Shaping a minibinder against a G3E family GTPase

The target is a G3E family GTPase from Paenibacillus, or possibly one domain of it. The binding site spans several strands, their connecting loops and an adjoining helix, and mixes hydrophobic side chains with basic residues and exposed backbone. The 73-residue minibinder lays two helices across this surface and pairs one of its strands with a target strand. All structures and binding outcomes here come from computation, not measurement.

Target sequence: MEGHHHHHEDDVRSIVLQETRPLDLEKVNRIINEWLVEHSYDLYRYKGILNVKAIKNRVVFQGVHMISGIDADREWNEGEDRTSRIVLIGRNFDEEWFRSRFSECAIKEANS

Starting binder sequence: QSIYKHARTYPADDLSPERLKEIRELYRKLAKEINAIVEKNADKLSKEALELFYEWGANPGELNPRYIIVAEP

The predicted pose of the binder on its target:
Amino acid sequence: MEGHHHHHEDDVRSIVLQETRPLDLEKVNRIINEWLVEHSYDLYRYKGILNVKAIKNRVVFQGVHMISGIDADREWNEGEDRTSRIVLIGRNFDEEWFRSRFSECAIKEANS
Amino acid sequence: QSIYKHARTYPADDLSPERLKEIRELYRKLAKEINAIVEKNADKLSKEALELFYEWGANPGELNPRYIIVAEP
């Protein structure tokens, strides 16, 4: 346990992203694609359960490095907390960047 | 830095059987190797992250979703 700490494997960490607003599916897809292109080398494993506007099912995805899959899970239960969550495990994360980009996927409460 | 130039999202049904098999085999291999790294480094991860990660199946499984995203050179 008291070994060398300057090895780059010591940079492994996790991020949990949350968003309570419904998400725009096209924006979610775009951001995941961007993450894979720009960060797949450093993204080890990632999983998410998403509340996407106009979709009654939990939208789920998971992946490893440059490969991800998206599917529909069970329907959201009545009264269930529909907060979207993504777990990212890897290294060299710009955490604020990931959080900001995820937040941008939320549907804005426009008065239109 | 990254060797990948773009990523595409495919409906799984649009992929040829050979391409899908290649992607699934690579996914399974990478997932096994990376899950071992995650387990080795579990003490560096938040409890929340670990609970969510394992809630949805931590073991390598068959990649059989409706849509697949792949980054490519």
């Amino acid at each position: 346990m008291e070994g060398h700490h300057h090895h780059h494997e010591d940079d492994v960490r996790s991020i949990v992203l949350q968003e309570t607003r419904p998400l725009d599916l096209e924006k979610v897809n775009r951001i995941i694609n961007e993450w894979l292109v720009e960060h797949s080398y450093d993204l080890y494993r990632y999983k998410g359960i998403l509340n996407v506007k106009a979709i009654k099912n939990r939208v789920v995805f998971q992946g490893v490095h440059m490969i991800s899959g998206i599917d529909a899970d069970r329907e959201w239960n009545e009264g269930e907390d529909r907060t979207s969550r993504i777990v990212l495990i890897g290294r060299n994360f710009d955490e604020e960047w990931f959080r900001s980009r995820f937040s941008e996927c939320a549907i804005k409460e426009a008065n239109s | 830095q990254s060797i990948y130039k773009h990523a595409r999202t495919y409906p799984a049904d649009d992929l040829s059987p050979e391409r899908l098999k290649e992607i699934r085999e690579l996914y399974r291999k990478l997932a096994k190797e990376i899950n071992a790294i995650v387990e080795k480094n579990a003490d560096k991860l938040s409890k929340e992250a670990l609970e969510l990660f394992y809630e949805w199946g931590a073991n390598p499984g068959e990649l059989n979703p409706r849509y697949i995203i792949v980054a490519e050179p």

Trial 1 makes the binder mutations K5→A/A7→F/N35→R/Y67→R. Originally, K5 grazes target V37, A7 rests on target N33, N35 hydrogen-bonds to target R45, and Y67 pairs backbones with target I70. The variant ranks worse than the start. F7 reaches target L25, N29 and I70, but binder Y4 loses its contacts and R35 finds no lasting partner. An arginine may be unwelcome so near the target's positive R45.

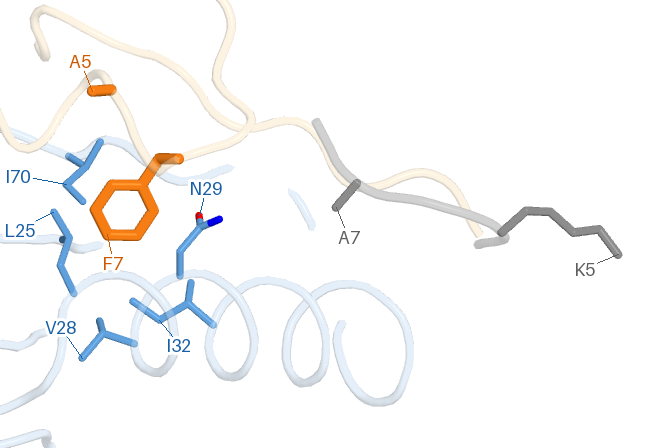
A7→F and K5→A with target L25, N29 and I70, the old binder overlaid on the new pose, with old side chains gray, new ones orange and target residues blue. Dashes in these pictures mark polar contacts in a single prediction; the discussion ignores those that don't recur across predictions.

Trial 2 tries Y4→N/Y27→F/L30→Y/P65→L. Y4 lies against target S40 and M66, Y27 and L30 share target V64, and P65 covers target G69 to D71. This set scores below the start. F27 and Y30 add contacts with target Q62 and H65, respectively, while N4 disengages. The extra helix contacts perhaps cannot make up for losing the ring at position 4.

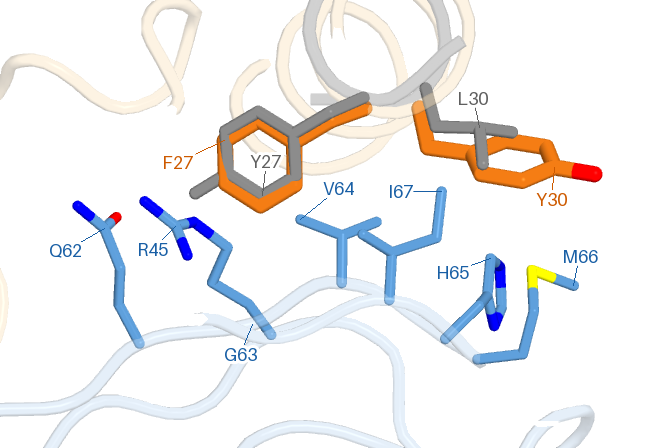
Y27→F and L30→Y beside target R45 and Q62 through I67.

In trial 3, A7→H/I23→V/Y67→T/I69→Y replaces residues touching target N33, I67 and I70, with I69 nestled among target I32, L36 and I70. The combination is computed to be unfavorable. Strand pairing survives and Y69 hydrogen-bonds to target N29, but it leaves target I32, and V23 hardly reaches target I67. Poorer hydrophobic fit is a plausible cause.

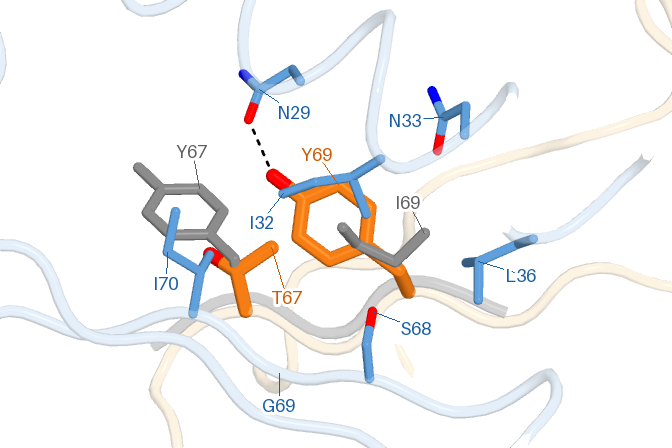
I69→Y and Y67→T with target N29, I32, L36 and I70.

Trial 4 introduces I34→N/A58→L. I34, in the first helix, sits against target Y44, R45, V64 and H65, while loop residue A58 skims target R45 and K47. The pair is predicted to boost binding and gives the best design so far. N34 hydrogen-bonds to target H65 and the backbone of target Y44, whereas L58 only brushes target K47. An amide can both donate and accept hydrogen bonds, which may suit this partly polar spot, although neither mutation is tested alone.

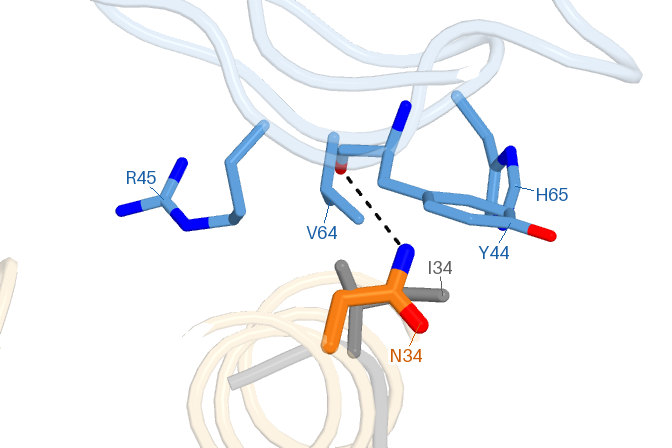
I34→N among target Y44, R45, V64 and H65.

On that background, trial 5 adds P11→E/R24→Q/V38→I/P60→S. P11 and R24 have no persistent target partners, V38 contacts target R45 and I89, and P60 lightly meets target R45 and Q62. The result scores above the trial 4 design, so all four mutations carry forward too. I38 keeps the same partners with a larger side chain. The backbones of binder S60 and L58 now bond to target R45, and that of W56 to target K47, though binder R8 and T9 lose their hydrogen bonds. Removing a proline may let the loop settle, and isoleucine may fill space better.

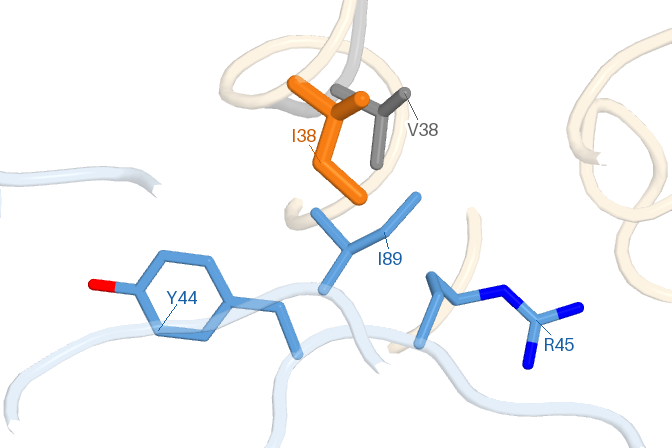
V38→I next to target Y44, R45 and I89.

Trial 6 tests N34→D/A49→G/I68→T/A71→E. N34 bonds to target Y44 and H65, A49 and I68 make marginal contacts, and A71 tucks against target L36 while pairing with target M66. This design ranks far worse than the best design so far. D34 keeps the bond to H65 but loses the one to Y44, possibly because aspartate lacks the amide's donor. E71 detaches, suggesting that a charge fits poorly in that hydrophobic corner.

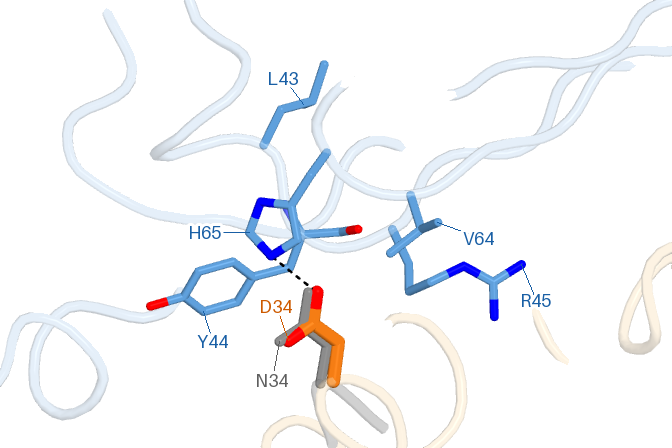
N34→D with target Y44, R45 and H65.

Trial 7 makes A31→K/R66→E. A31 rests on target R45, and R66 pairs backbones with target I70. The mutations are predicted to diminish binding. K31 now lies close to the target's positive R45, and E66, no longer paired, lies close to its negative D71. Repulsion between like charges is a likely cost at both sites.

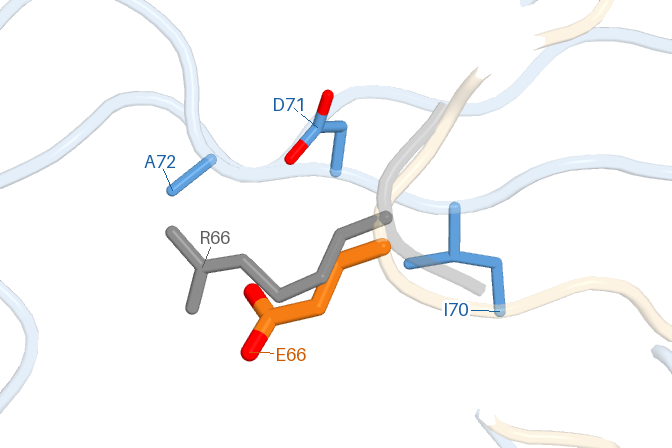
R66→E near target I70, D71 and A72.

Trial 8 combines A31→K/I38→V/K44→Q/I68→A. A31 and I38 touch target R45, I38 also meets target I89, K44 bonds to the backbone of target D10, and I68 skims the target strand. The variant scores far below the best design so far. Q44 loses the D10 bond. K31 and V38 retain their partners, but binder Y27 gives up a hydrogen bond to target R45, so disturbance around that arginine may contribute.

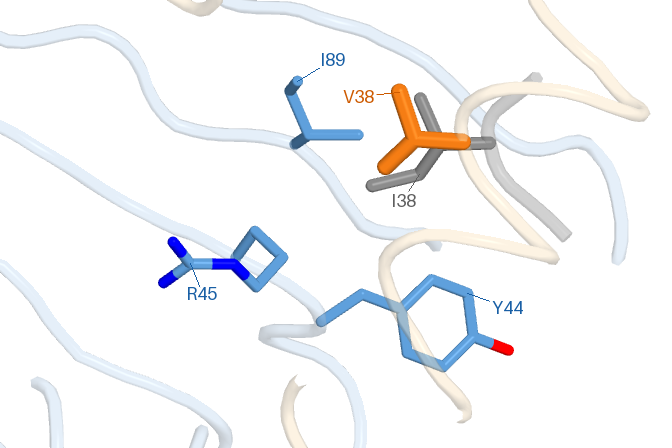
I38→V beside target Y44, R45 and I89.

Trial 9 applies K5→I/Y27→H/L58→M/A71→V. K5 grazes target V37, Y27 and the L58 backbone bond to target R45, and A71 fits against target L36 and M66. The set is computed to be strongly unfavorable. H27 loses the R45 bond, and M58 exchanges target Y46 for Q62. V71 reaches target V37 while binder Y4 leaves that patch, which could reflect crowding.

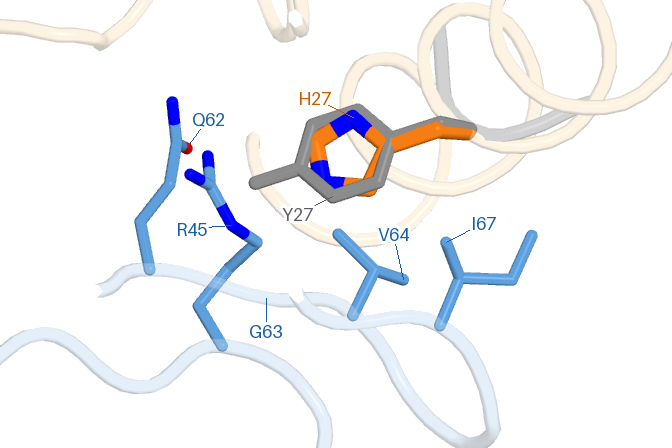
Y27→H with target R45, G63, V64 and I67.

In trial 10 the mutations are I38→K/K44→R/A49→E/Y67→W. Beforehand, I38 contacts target R45 and I89, K44 bonds to target D10, A49 sits loosely near target S14, and Y67 pairs with target I70. Together they are predicted to diminish binding greatly. R44 gains a salt bridge to D10 and E49 a hydrogen bond to S14, but K38 gives up hydrophobic contact and puts a positive charge beside target R45. That penalty probably outweighs the new polar contacts.

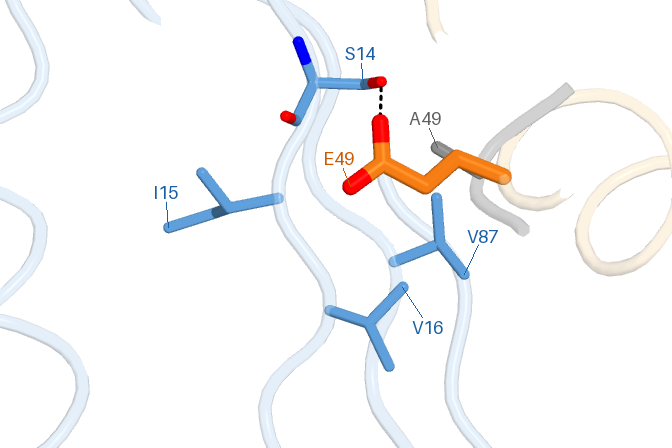
A49→E near target S14, V16 and V87.

Trial 11 brings L52→V/L63→T/Y67→N/I69→Q. L52 covers target V16 and V87, L63 is peripheral, and Y67 and I69 pair with the target strand, I69 also leaning on target L36 and I70. The design ranks far worse. The strand's backbone bonds persist, but V52 no longer reaches V16 and Q69 loses contact with I70. Strand pairing seems insufficient without the surrounding hydrophobic contacts.

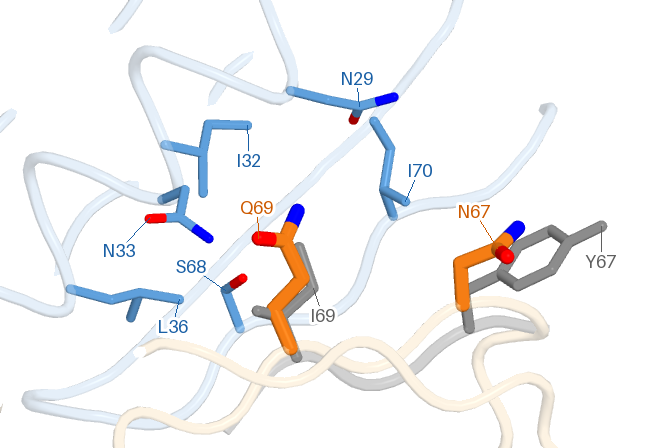
I69→Q and Y67→N with target L36, S68 and I70.

Trial 12 makes Q1→E/I68→H. Q1 has no regular partner, and I68 only brushes target I67, S68 and G69. The pair scores below the best design so far. Neither new residue engages the target appreciably, and binder K44 and W56 lose hydrogen bonds elsewhere. Contacts at the mutated positions do not explain this result.

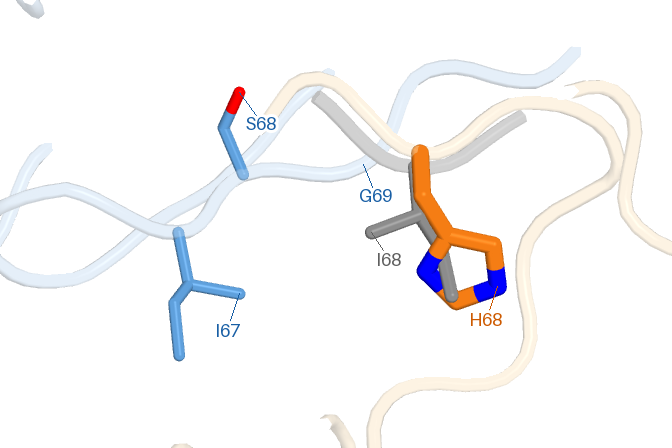
I68→H alongside target I67, S68 and G69.

Trial 13 tries Y4→L/W56→Y/Y67→F/I68→N. Y4 lies on target V37, S40 and M66, W56 spans target K47, G48, I49, R85 and V87, and Y67 and I68 run along the target strand. These changes are computed to be highly unfavorable. The binder shifts on the target: L4 moves to target I70 and D71, F67 loses its backbone pairing, and Y56 falls short of R85 and V87. The smaller ring may matter, but the rearrangement obscures individual effects.

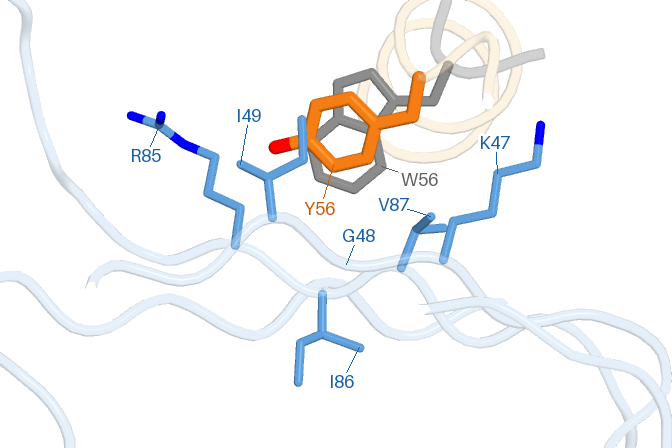
W56→Y with target K47, G48, I49, R85 and V87.

Trial 14 tests A49→L/L58→V. A49 makes only glancing contacts, while L58 rests on target Y46 and K47 and bonds through its backbone to target R45. The variant ranks worse. L49 settles onto target V16 and V87, but V58 loses hold of the target. A shorter, beta-branched residue may support this loop less well.

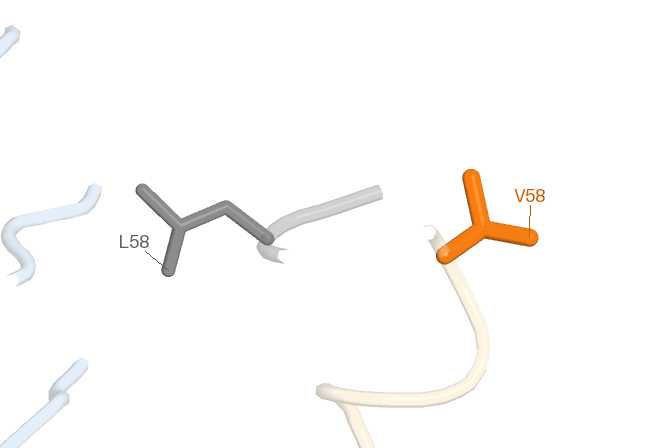
L58→V with the old binder overlaid on the new pose, and no target residue near enough to draw.

Trial 15 introduces R66→M/Y67→D, at two positions whose backbones pair with target I70. It is predicted to diminish binding. Both pairings remain, and the new methionine touches target D71, so the local contacts offer no clear explanation. One possibility is that a more negative binder strand sits less comfortably near that target aspartate.

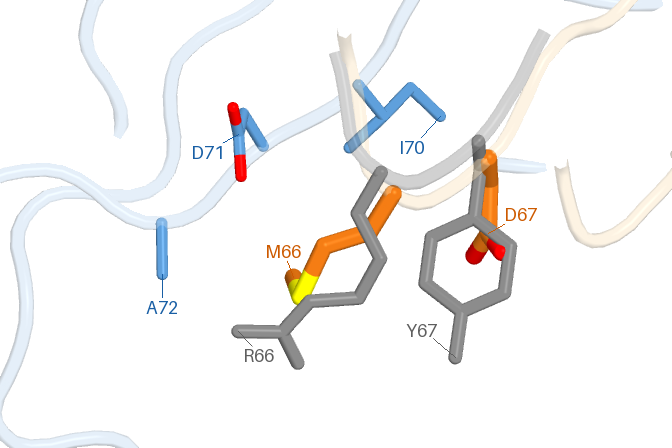
R66→M and Y67→D beside target I70, D71 and A72.

Trial 16 applies Y27→T/L45→N. Y27 bonds to target R45 and covers target G63, V64 and I67, while L45 contacts target S14 and I89. The result scores below the best design so far. T27 scarcely reaches V64 and I67, and N45 has no stable partner. Both replacements probably bury less hydrophobic surface.

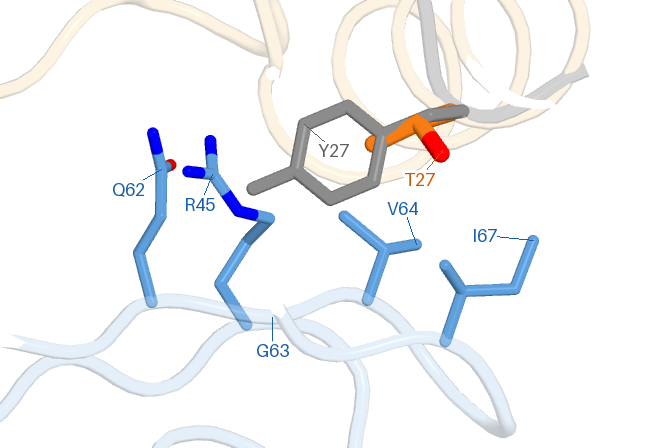
Y27→T with target R45, G63, V64 and I67.

Trial 17 makes E62→L/N64→D in a binder loop, where E62 grazes target Q62 and N64 grazes target D71. The pair is computed to be unfavorable. The new side chains remain peripheral, while binder W56 and L58 lose their backbone bonds to the target. A change in loop shape could be responsible.

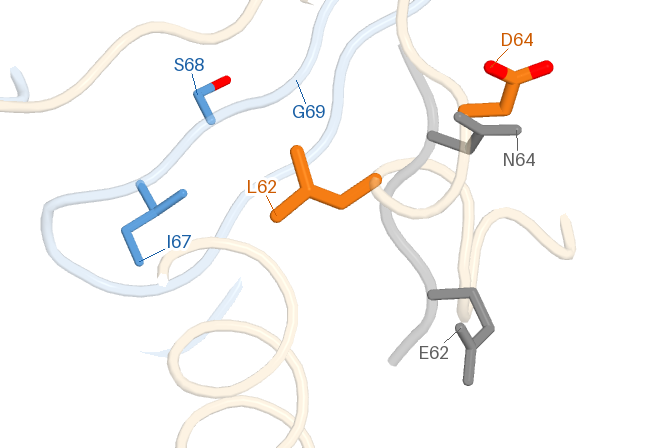
E62→L and N64→D with target I67, S68 and G69, the old binder overlaid on the new pose.

The best design overall is the one from trial 5, carrying P11→E/R24→Q/I34→N/V38→I/A58→L/P60→S. It ranks far better than the start, and its interface is predicted with confidence.

Final binder sequence: QSIYKHARTYEADDLSPERLKEIQELYRKLAKENNAIIEKNADKLSKEALELFYEWGLNSGELNPRYIIVAEP

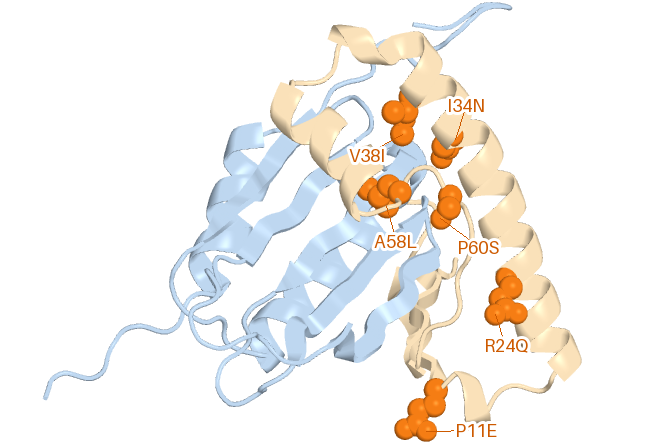
The whole final complex, with the target pale blue, the binder pale orange and side chains that differ from the start as orange spheres.

The predictions favor a binder that meets target R45 and its neighbors with neutral hydrogen-bonding groups. Binder Y27, N35 and the backbones of L58 and S60 all bond to that arginine, while an amide at binder position 34 links target Y44 and H65. Around this polar center they favor substantial hydrophobic side chains: I23, L26, Y27 and L30 over target V64 to I67, I38, L45 and F53 on target I89, L52 on target V16 and V87, and W56 reaching from target K47 to V87.

They also favor backbone pairing of binder R66, Y67, I69 and A71 with the target strand, supported by an aliphatic residue at 69, a small one at 71, and binder Y4 on the neighboring patch. Mutations always come in groups here, so these preferences for single positions are inferences. The features to avoid appear to be positive charge at binder 31, 35 or 38, negative charge at binder 34, 66 or 71, and smaller or more polar replacements for the hydrophobic anchors, even when new contacts form elsewhere.